Q: The target is a GrpB family protein, with this sequence: MSEPIVVLPYDPQWAVQFKAEREMILSAFDELRAEVEHIGSTSVVGLAAKPILDLAIIVESAEDALRAITPLVRMGYTCFGEAEVAGRVYFDRRAFEPCHIHLYVRGNPEIERHFGFRDYLRAHRDAAQEYAELKYALAEKFRNDRPAYTEAKTPFIREIEARARAERAQGRL

The starting binder is: MDDKDFRIVPIRIRAGNSIFEFYVLLTASGMAVDAHREENGRLVFVERRRFGERNARRELREAIRRFLRRYSSSL

The two are predicted to dock like this:
Amino acid sequence: MSEPIVVLPYDPQWAVQFKAEREMILSAFDELRAEVEHIGSTSVVGLAAKPILDLAIIVESAEDALRAITPLVRMGYTCFGEAEVAGRVYFDRRAFEPCHIHLYVRGNPEIERHFGFRDYLRAHRDAAQEYAELKYALAEKFRNDRPAYTEAKTPFIREIEARARAERAQGRL
Amino acid sequence: MDDKDFRIVPIRIRAGNSIFEFYVLLTASGMAVDAHREENGRLVFVERRRFGERNARRELREAIRRFLRRYSSSL
């Protein structure tokens, strides 16, 4: 039984929580080189979202991806492997400060999709508001049906990704 | 390397009163596995092993079996 979908107004503490989590991850990685980025809806100031952070971690090789698992698990994350996204190592932590980690090796096209989505919504308040209104409506409609909620959001997300690609091709993003 | 075509597969095994987790790296050139054992409610890294392309599945199964015999307290 999954928890009900809850969409909350933007909370400035999400940015504070990201910064703290990033520093803890980088410290736990010690000699492992990685970049840690805030992604998803909680990375967009003013955008209503489920109160669960999404982070992208970028490493340089498949070996580094394997080496990243132990420190993340020690921080309370559970590793789910690809979870249906090619080349991803997906992690979830539900206790205390919920967080999703999307780990990739540099060059994976999913990285640019995440950054494009984030950067576009940061630059386009009207699109971010449209997404927030969509999420509130879908949360009411699919309160207890997380798969349906996720599926219903996907067309909007793909549209934003396409707009982000177009703006980058034009040098605007 | 065949670095872009990789997959991580988590494997969780309960053997007696012990919990083990293995993270298997699959690449075109072979496999690696990181083995963990639960101690006091925490997963602790124990060892990494690598396997070539040939017989990797069988060698992985044997390595897991050997690991469970060595580190299980009640098998």

A: All structures and binding outcomes here are computed, not measured.

Q: The first trial gives the binder methionine in place of both Tyr23 and Leu25, leucine in place of Phe45 and glutamine in place of Arg48. Does the modelled complex tighten or loosen?

A: It loosens greatly, leaving no reliable pose. Tyr23 originally rests on target Ile69 and Cys79, Leu25 covers target Ala62 and Leu66, and Arg48 pairs with target Glu63. Flexible methionines and a lost charge could both contribute. The starting design remains the template, the best so far, on which each trial builds.

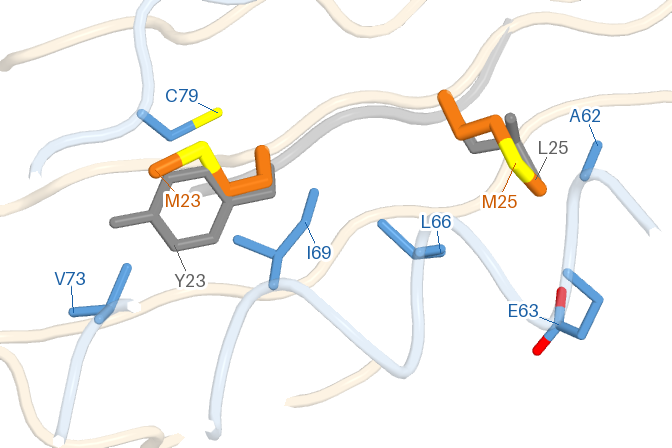
Methionine in place of binder Tyr23 and Leu25, with old side chains gray, new ones orange and target residues, including Leu66 and Ile69, blue. The close-ups each come from a single predicted structure, whose polar contacts are dashed; the discussion ignores those that don't recur across predictions.

Q: Phenylalanine in place of Leu25 and alanine in place of Arg42: keep or toss?

A: Toss; predicted binding worsens sharply, and the binder's placement becomes uncertain. Removing Arg42 should ease repulsion from target Arg74, so suspicion falls on the ring, which may crowd target Ala62 and Leu66.

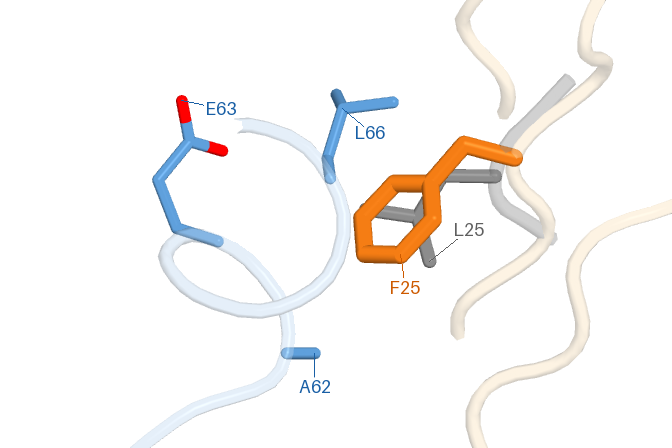
Phenylalanine in place of binder Leu25, near target Ala62, Glu63 and Leu66.

Q: How does leucine in place of Asp34, with asparagine in place of His36, rank against the template?

A: The template is predicted to bind more strongly. Leucine meets target Leu66 as aspartate does, but asparagine loses histidine's hydrogen bond to target Thr70, perhaps through shorter reach. Binder Arg48 also loses its salt bridge to target Glu63.

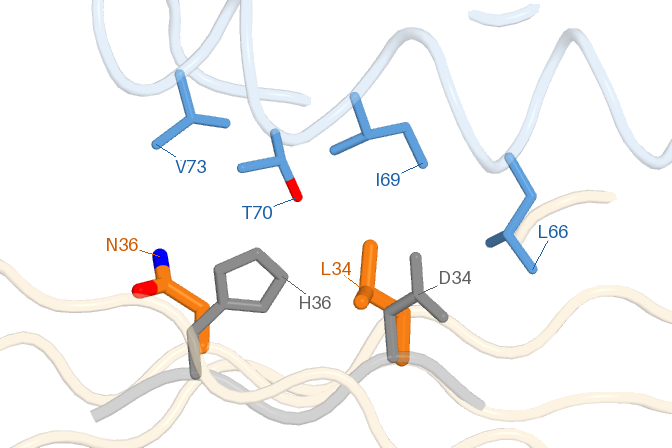
Leucine in place of binder Asp34 and asparagine in place of His36, near target Leu66, Thr70 and Val73.

Q: Would skipping glycine in place of Pro10, with leucine in place of Arg48, mean missing a better binder?

A: No, predicted binding declines steeply, without a dependable pose. Glycine lacks the ring that lies against target Phe80 and Gly81, and leucine cannot form a salt bridge with target Glu63. Either loss could matter.

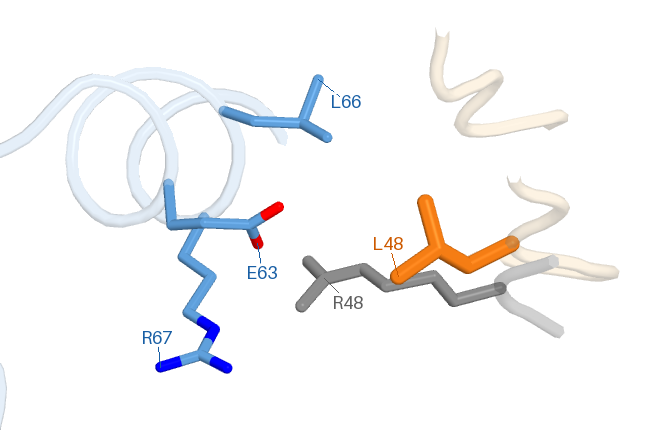
Leucine in place of binder Arg48, near target Glu63, Leu66 and Arg67.

Q: Which way does affinity move with lysine in place of Arg7 and glutamine in place of Arg48?

A: Downward, in the prediction. Lysine preserves the contact with target Glu82, whereas neutral glutamine only grazes target Glu63 and Leu66. Losing Arg48's salt bridge and packing is the likelier cause.

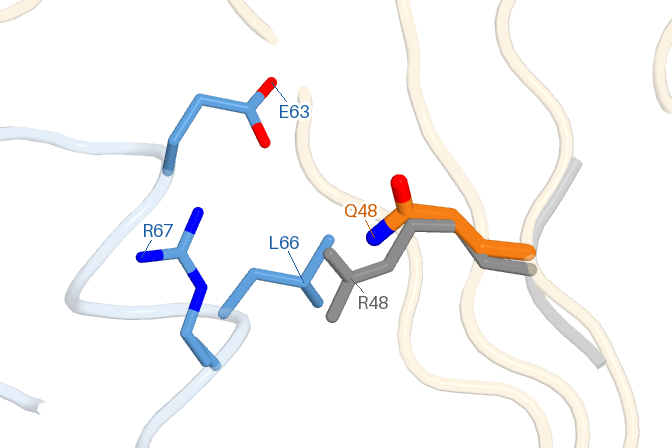
Glutamine in place of binder Arg48, near target Glu63, Leu66 and Arg67.

Q: Do asparagine in place of Leu25 and serine in place of Asp34 tighten or loosen the modelled complex?

A: They loosen it severely, and no trustworthy arrangement emerges. Both original residues reach target Leu66 from neighboring strands, and a polar asparagine beside a small serine probably covers that greasy side chain poorly.

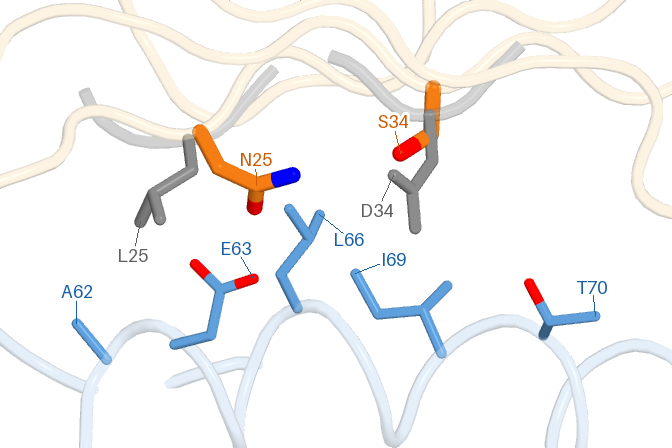
Asparagine in place of binder Leu25 and serine in place of Asp34, overlaid on the template's pose near target Ala62 and Leu66.

Q: Phenylalanine in place of both Ile8 and Asp34: keep or toss?

A: Toss; computed binding is far weaker, with the pose unresolved. Ile8 nestles among target Leu66, Ile69 and Val89, and binder Asp34 touches the same leucine. There may be too little room for the rings.

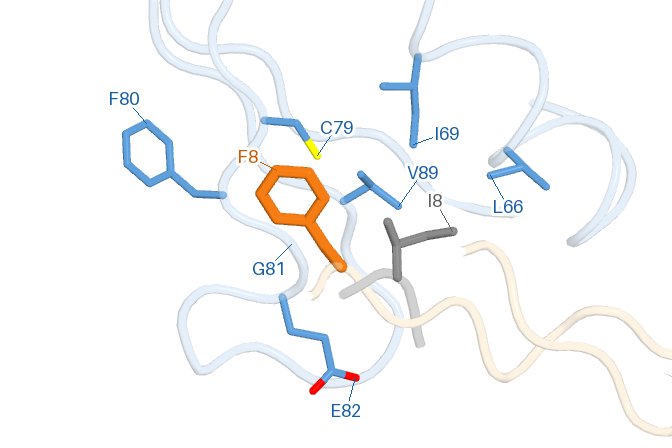
Phenylalanine in place of binder Ile8, overlaid on the template's pose near target Leu66, Ile69 and Val89.

Q: Take histidine in place of Asp3, valine in place of both Phe6 and Leu43, and tyrosine in place of Phe45. Which binds more strongly, variant or template?

A: The template, by prediction. His3 gains a hydrogen bond to the backbone of target Gly107, but the smaller Val6 no longer reaches target Ala65, Gly87 or Val89. Binder Arg48 loses its salt bridge too, and these losses may outweigh the gains.

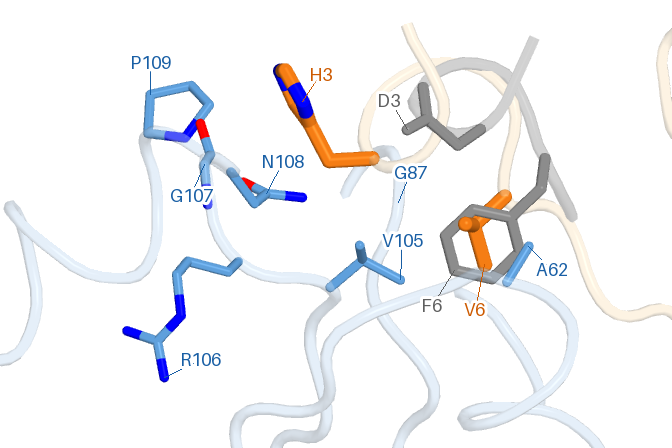
Valine in place of binder Phe6 and histidine in place of Asp3, near target Ala62, Val105 and Gly107.

Q: Would skipping phenylalanine in place of Tyr23, with glutamate in place of Phe45, mean missing a better binder?

A: Yes, predicted binding improves, and both mutations enter the template. Phe23 keeps the ring against target Ile69 and Cys79 while shedding a hydroxyl, which may suit that nonpolar patch. Position 45 gives up a faint contact with target Thr70. Elsewhere, binder Ile8 gains target Ala65, and binder His36 settles against target Thr70 and Val73. Neither mutation can be credited alone.

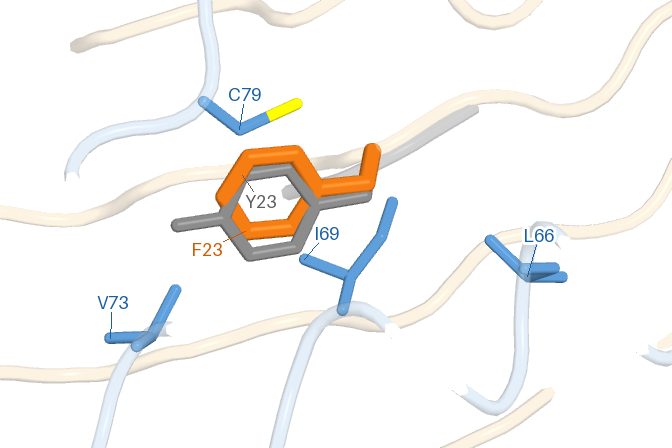
Phenylalanine in place of binder Tyr23, near target Ile69 and Cys79.

Q: Where does affinity go with isoleucine in place of Pro10, tyrosine in place of Phe23, valine in place of Leu25 and isoleucine in place of Leu43?

A: Predicted affinity stays about level, so the template stands. Ile10 adds target Cys79, and binder Lys4 reaches target Gly107 and Asn108. However, Val25 loses target Ala62, and binder Ile8 loses much of its packing. These changes may cancel.

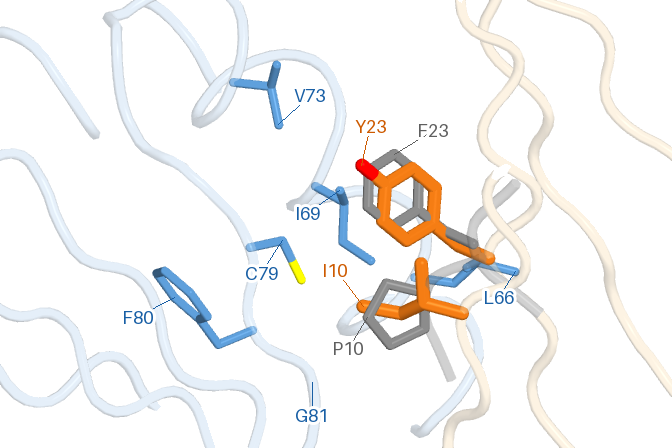
Tyrosine in place of binder Phe23 and isoleucine in place of Pro10, near target Ile69, Cys79 and Phe80.

Q: With tyrosine in place of both Met1 and Arg48, histidine in place of Phe23 and alanine in place of Leu43, is the modelled complex tighter or looser?

A: Much looser. Ala43 retains little of leucine's contact with target Arg74, yet Tyr1 gains target Glu63, Tyr48 keeps target Leu66, and His23 still meets target Ile69 and Cys79. Histidine may be too polar there, but the contacts hardly explain so large a drop.

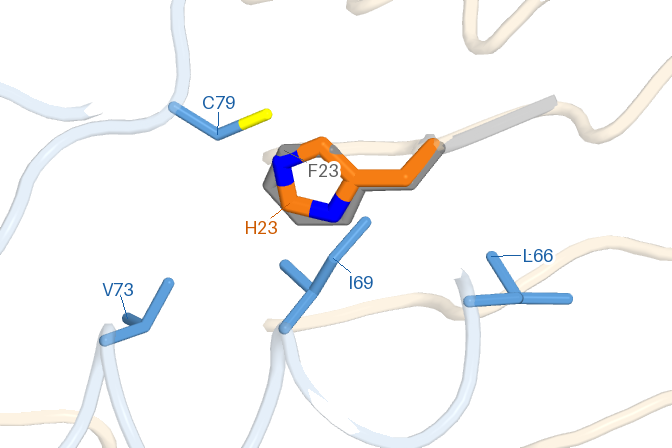
Histidine in place of binder Phe23, near target Ile69 and Cys79.

Q: Leucine in place of Lys4, threonine in place of both Asp34 and Ser73, and isoleucine in place of Glu38: keep or toss?

A: Keep; predicted binding improves, and all four join the template. Where lysine has no stable partner, Leu4 lies against target Val105, Gly107 and Asn108. Thr34 touches target Leu66 without aspartate's charge, while binder Ile38 and Thr73 make no lasting contact. New hydrogen bonds link binder Arg12 to the backbone of target Cys79, and binder Arg48 to target Thr70. Better nonpolar coverage plausibly helps, though no mutation is isolated.

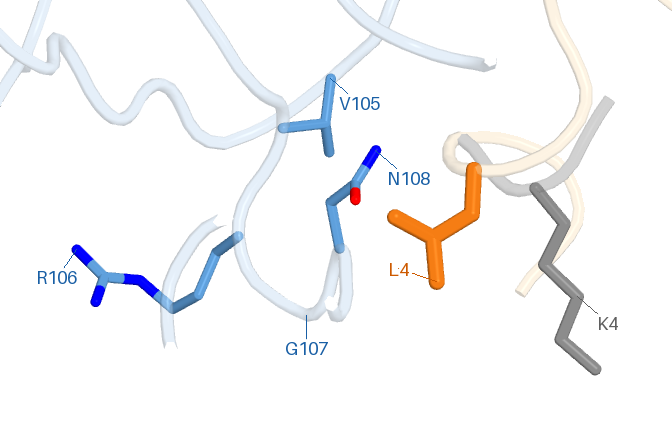
Leucine in place of binder Lys4, near target Val105, Gly107 and Asn108.

Q: How does tyrosine in place of Phe23, with alanine in place of Leu43, rank against this template?

A: The template is stronger in the model. Tyr23 retains target Ile69 and Cys79, and Ala43 trades packing against target Arg74 for a backbone hydrogen bond. Binder Arg12 loses its hydrogen bond and binder Ile8 loses target Ala65, so the cost may be indirect.

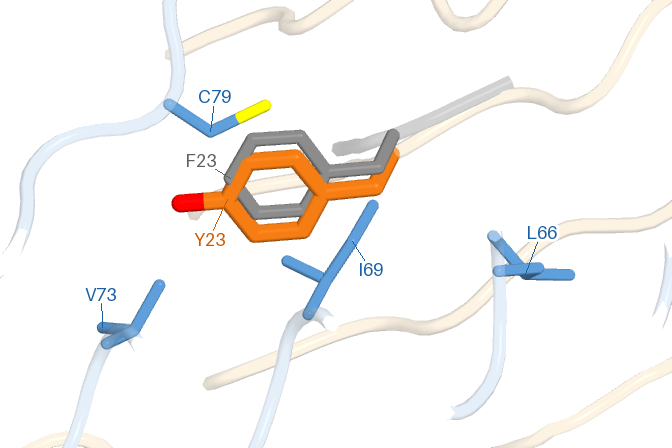
Tyrosine in place of binder Phe23, near target Ile69 and Cys79.

Q: Consider valine in place of Ile8, lysine in place of Arg12, asparagine in place of Leu25 and isoleucine in place of Thr34. Would skipping them mean missing a better binder?

A: No, expected binding falls sharply, and the binder cannot be placed reliably. Ile8 and Leu25 both cover target Leu66, so shortening one and making the other polar may undermine the hydrophobic center.

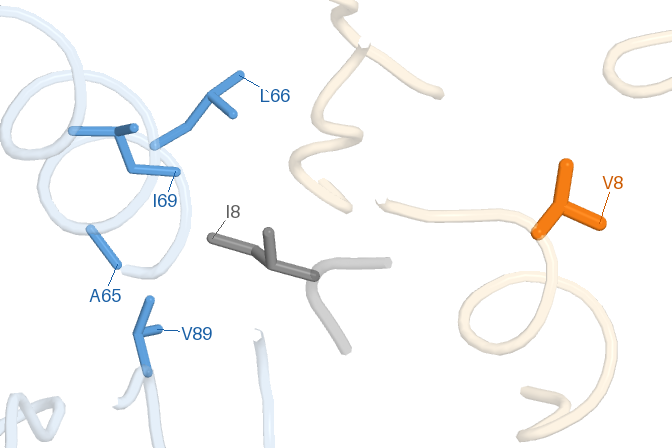
Valine in place of binder Ile8, overlaid on the template's pose near target Ala65, Leu66, Ile69 and Val89.

Q: Which way does affinity move with leucine in place of Phe6, glycine in place of Pro10, and methionine in place of both Arg12 and Leu43?

A: Far downward in the prediction, with no convincing pose. The mutations remove the aromatic ring beside target Val105, the proline against target Phe80 and the hydrogen bond donor to target Cys79. Glycine may also make the strand too flexible.

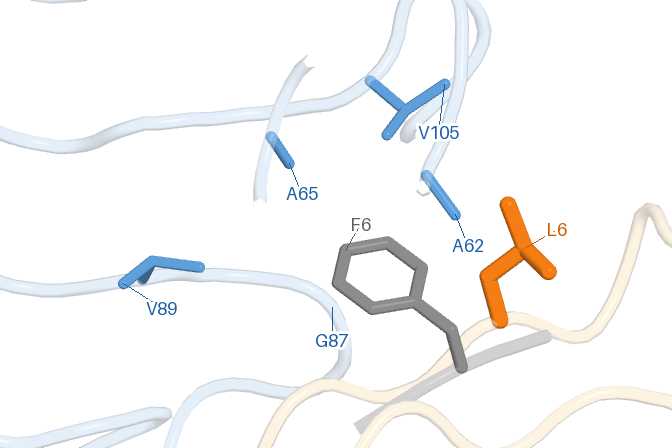
Leucine in place of binder Phe6, near target Ala62, Ala65 and Val105.

Q: Do isoleucine in place of Ala32 and alanine in place of Leu43 tighten or loosen the modelled complex?

A: They loosen it. Ile32 gains packing against target Glu63 and Leu66, but Ala43 only brushes target Arg74. Binder Arg48 loses its hydrogen bond to target Thr70 and sits near target Arg67, where the charges may repel.

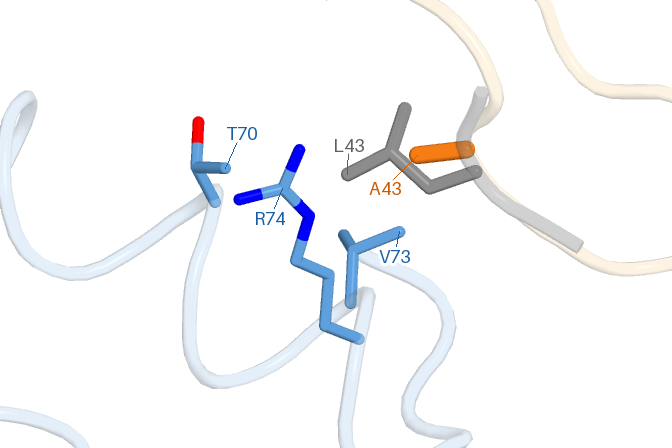
Alanine in place of binder Leu43, near target Thr70, Val73 and Arg74.

Q: Tyrosine in place of Phe23 and isoleucine in place of Ala32: keep or toss?

A: Toss; predicted binding worsens. Tyr23 keeps the ring's contacts, but binder Arg48 again leaves target Thr70 for the vicinity of target Arg67. That shift accompanies Ile32 in both trials, suggesting its bulk displaces the binder's arginine.

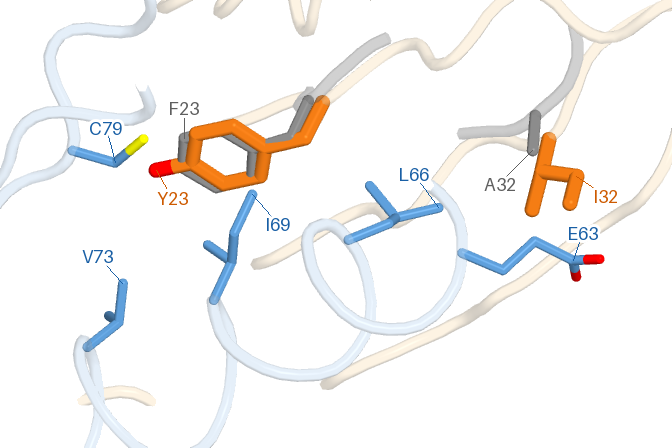
Tyrosine in place of binder Phe23 and isoleucine in place of Ala32, near target Glu63, Leu66 and Ile69.

Q: Take aspartate in place of Leu4, isoleucine in place of Arg12, phenylalanine in place of Leu43 and alanine in place of Arg48. Which binds more strongly, variant or template?

A: The template is predicted to. Phe43 reaches target Val73 as well as Arg74, but binder positions 4, 12 and 48 all disengage. The lost loop packing and hydrogen bonds probably outweigh that gain.

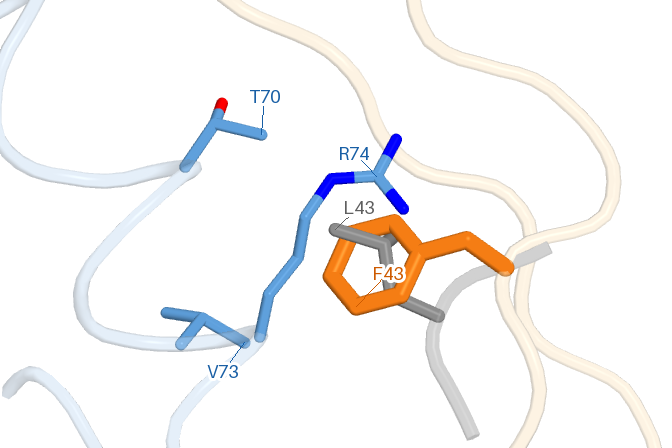
Phenylalanine in place of binder Leu43, near target Thr70, Val73 and Arg74.

Q: Which design is best overall?

A: The current template, carrying Leu4, Phe23, Thr34, Ile38, Glu45 and Thr73. It has a confidently modelled interface and is predicted to bind far better than the start: MDDLDFRIVPIRIRAGNSIFEFFVLLTASGMAVTAHRIENGRLVEVERRRFGERNARRELREAIRRFLRRYSTSL

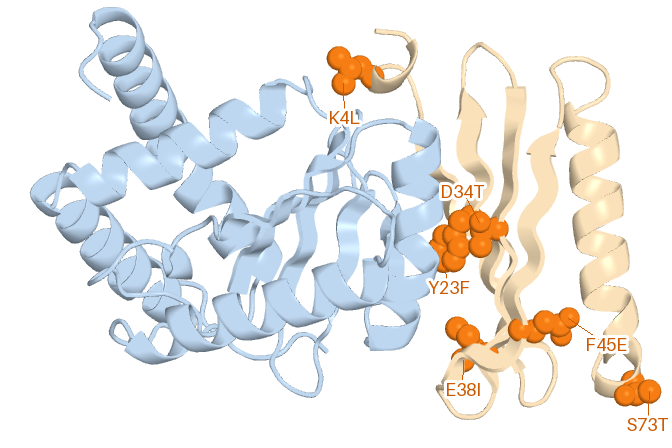
The final complex, with the target pale blue, the binder pale orange and side chains that differ from the start as orange spheres.

Q: What does this target want from a binder?

A: The predictions favor closely fitted nonpolar side chains over target Ala62, Leu66 and Ile69, though combined mutations make each preference an inference. On the binder, that means phenylalanine at 6 and 23, isoleucine at 8 and leucine at 25, extended by leucine at 4, proline at 10 and uncharged threonine at 34. Isoleucine at 10 and valine at 25 appear tolerable in one combination.

Around that center, they favor hydrogen bonds from binder Arg12, His36 and Arg48, a salt bridge from binder Arg50 to target Glu63, and a leucine-sized side chain at binder position 43. They disfavor binders with aromatic rings at 8 or 25, asparagine at 25, histidine at 23, glycine at 10, isoleucine at 32 or alanine at 43.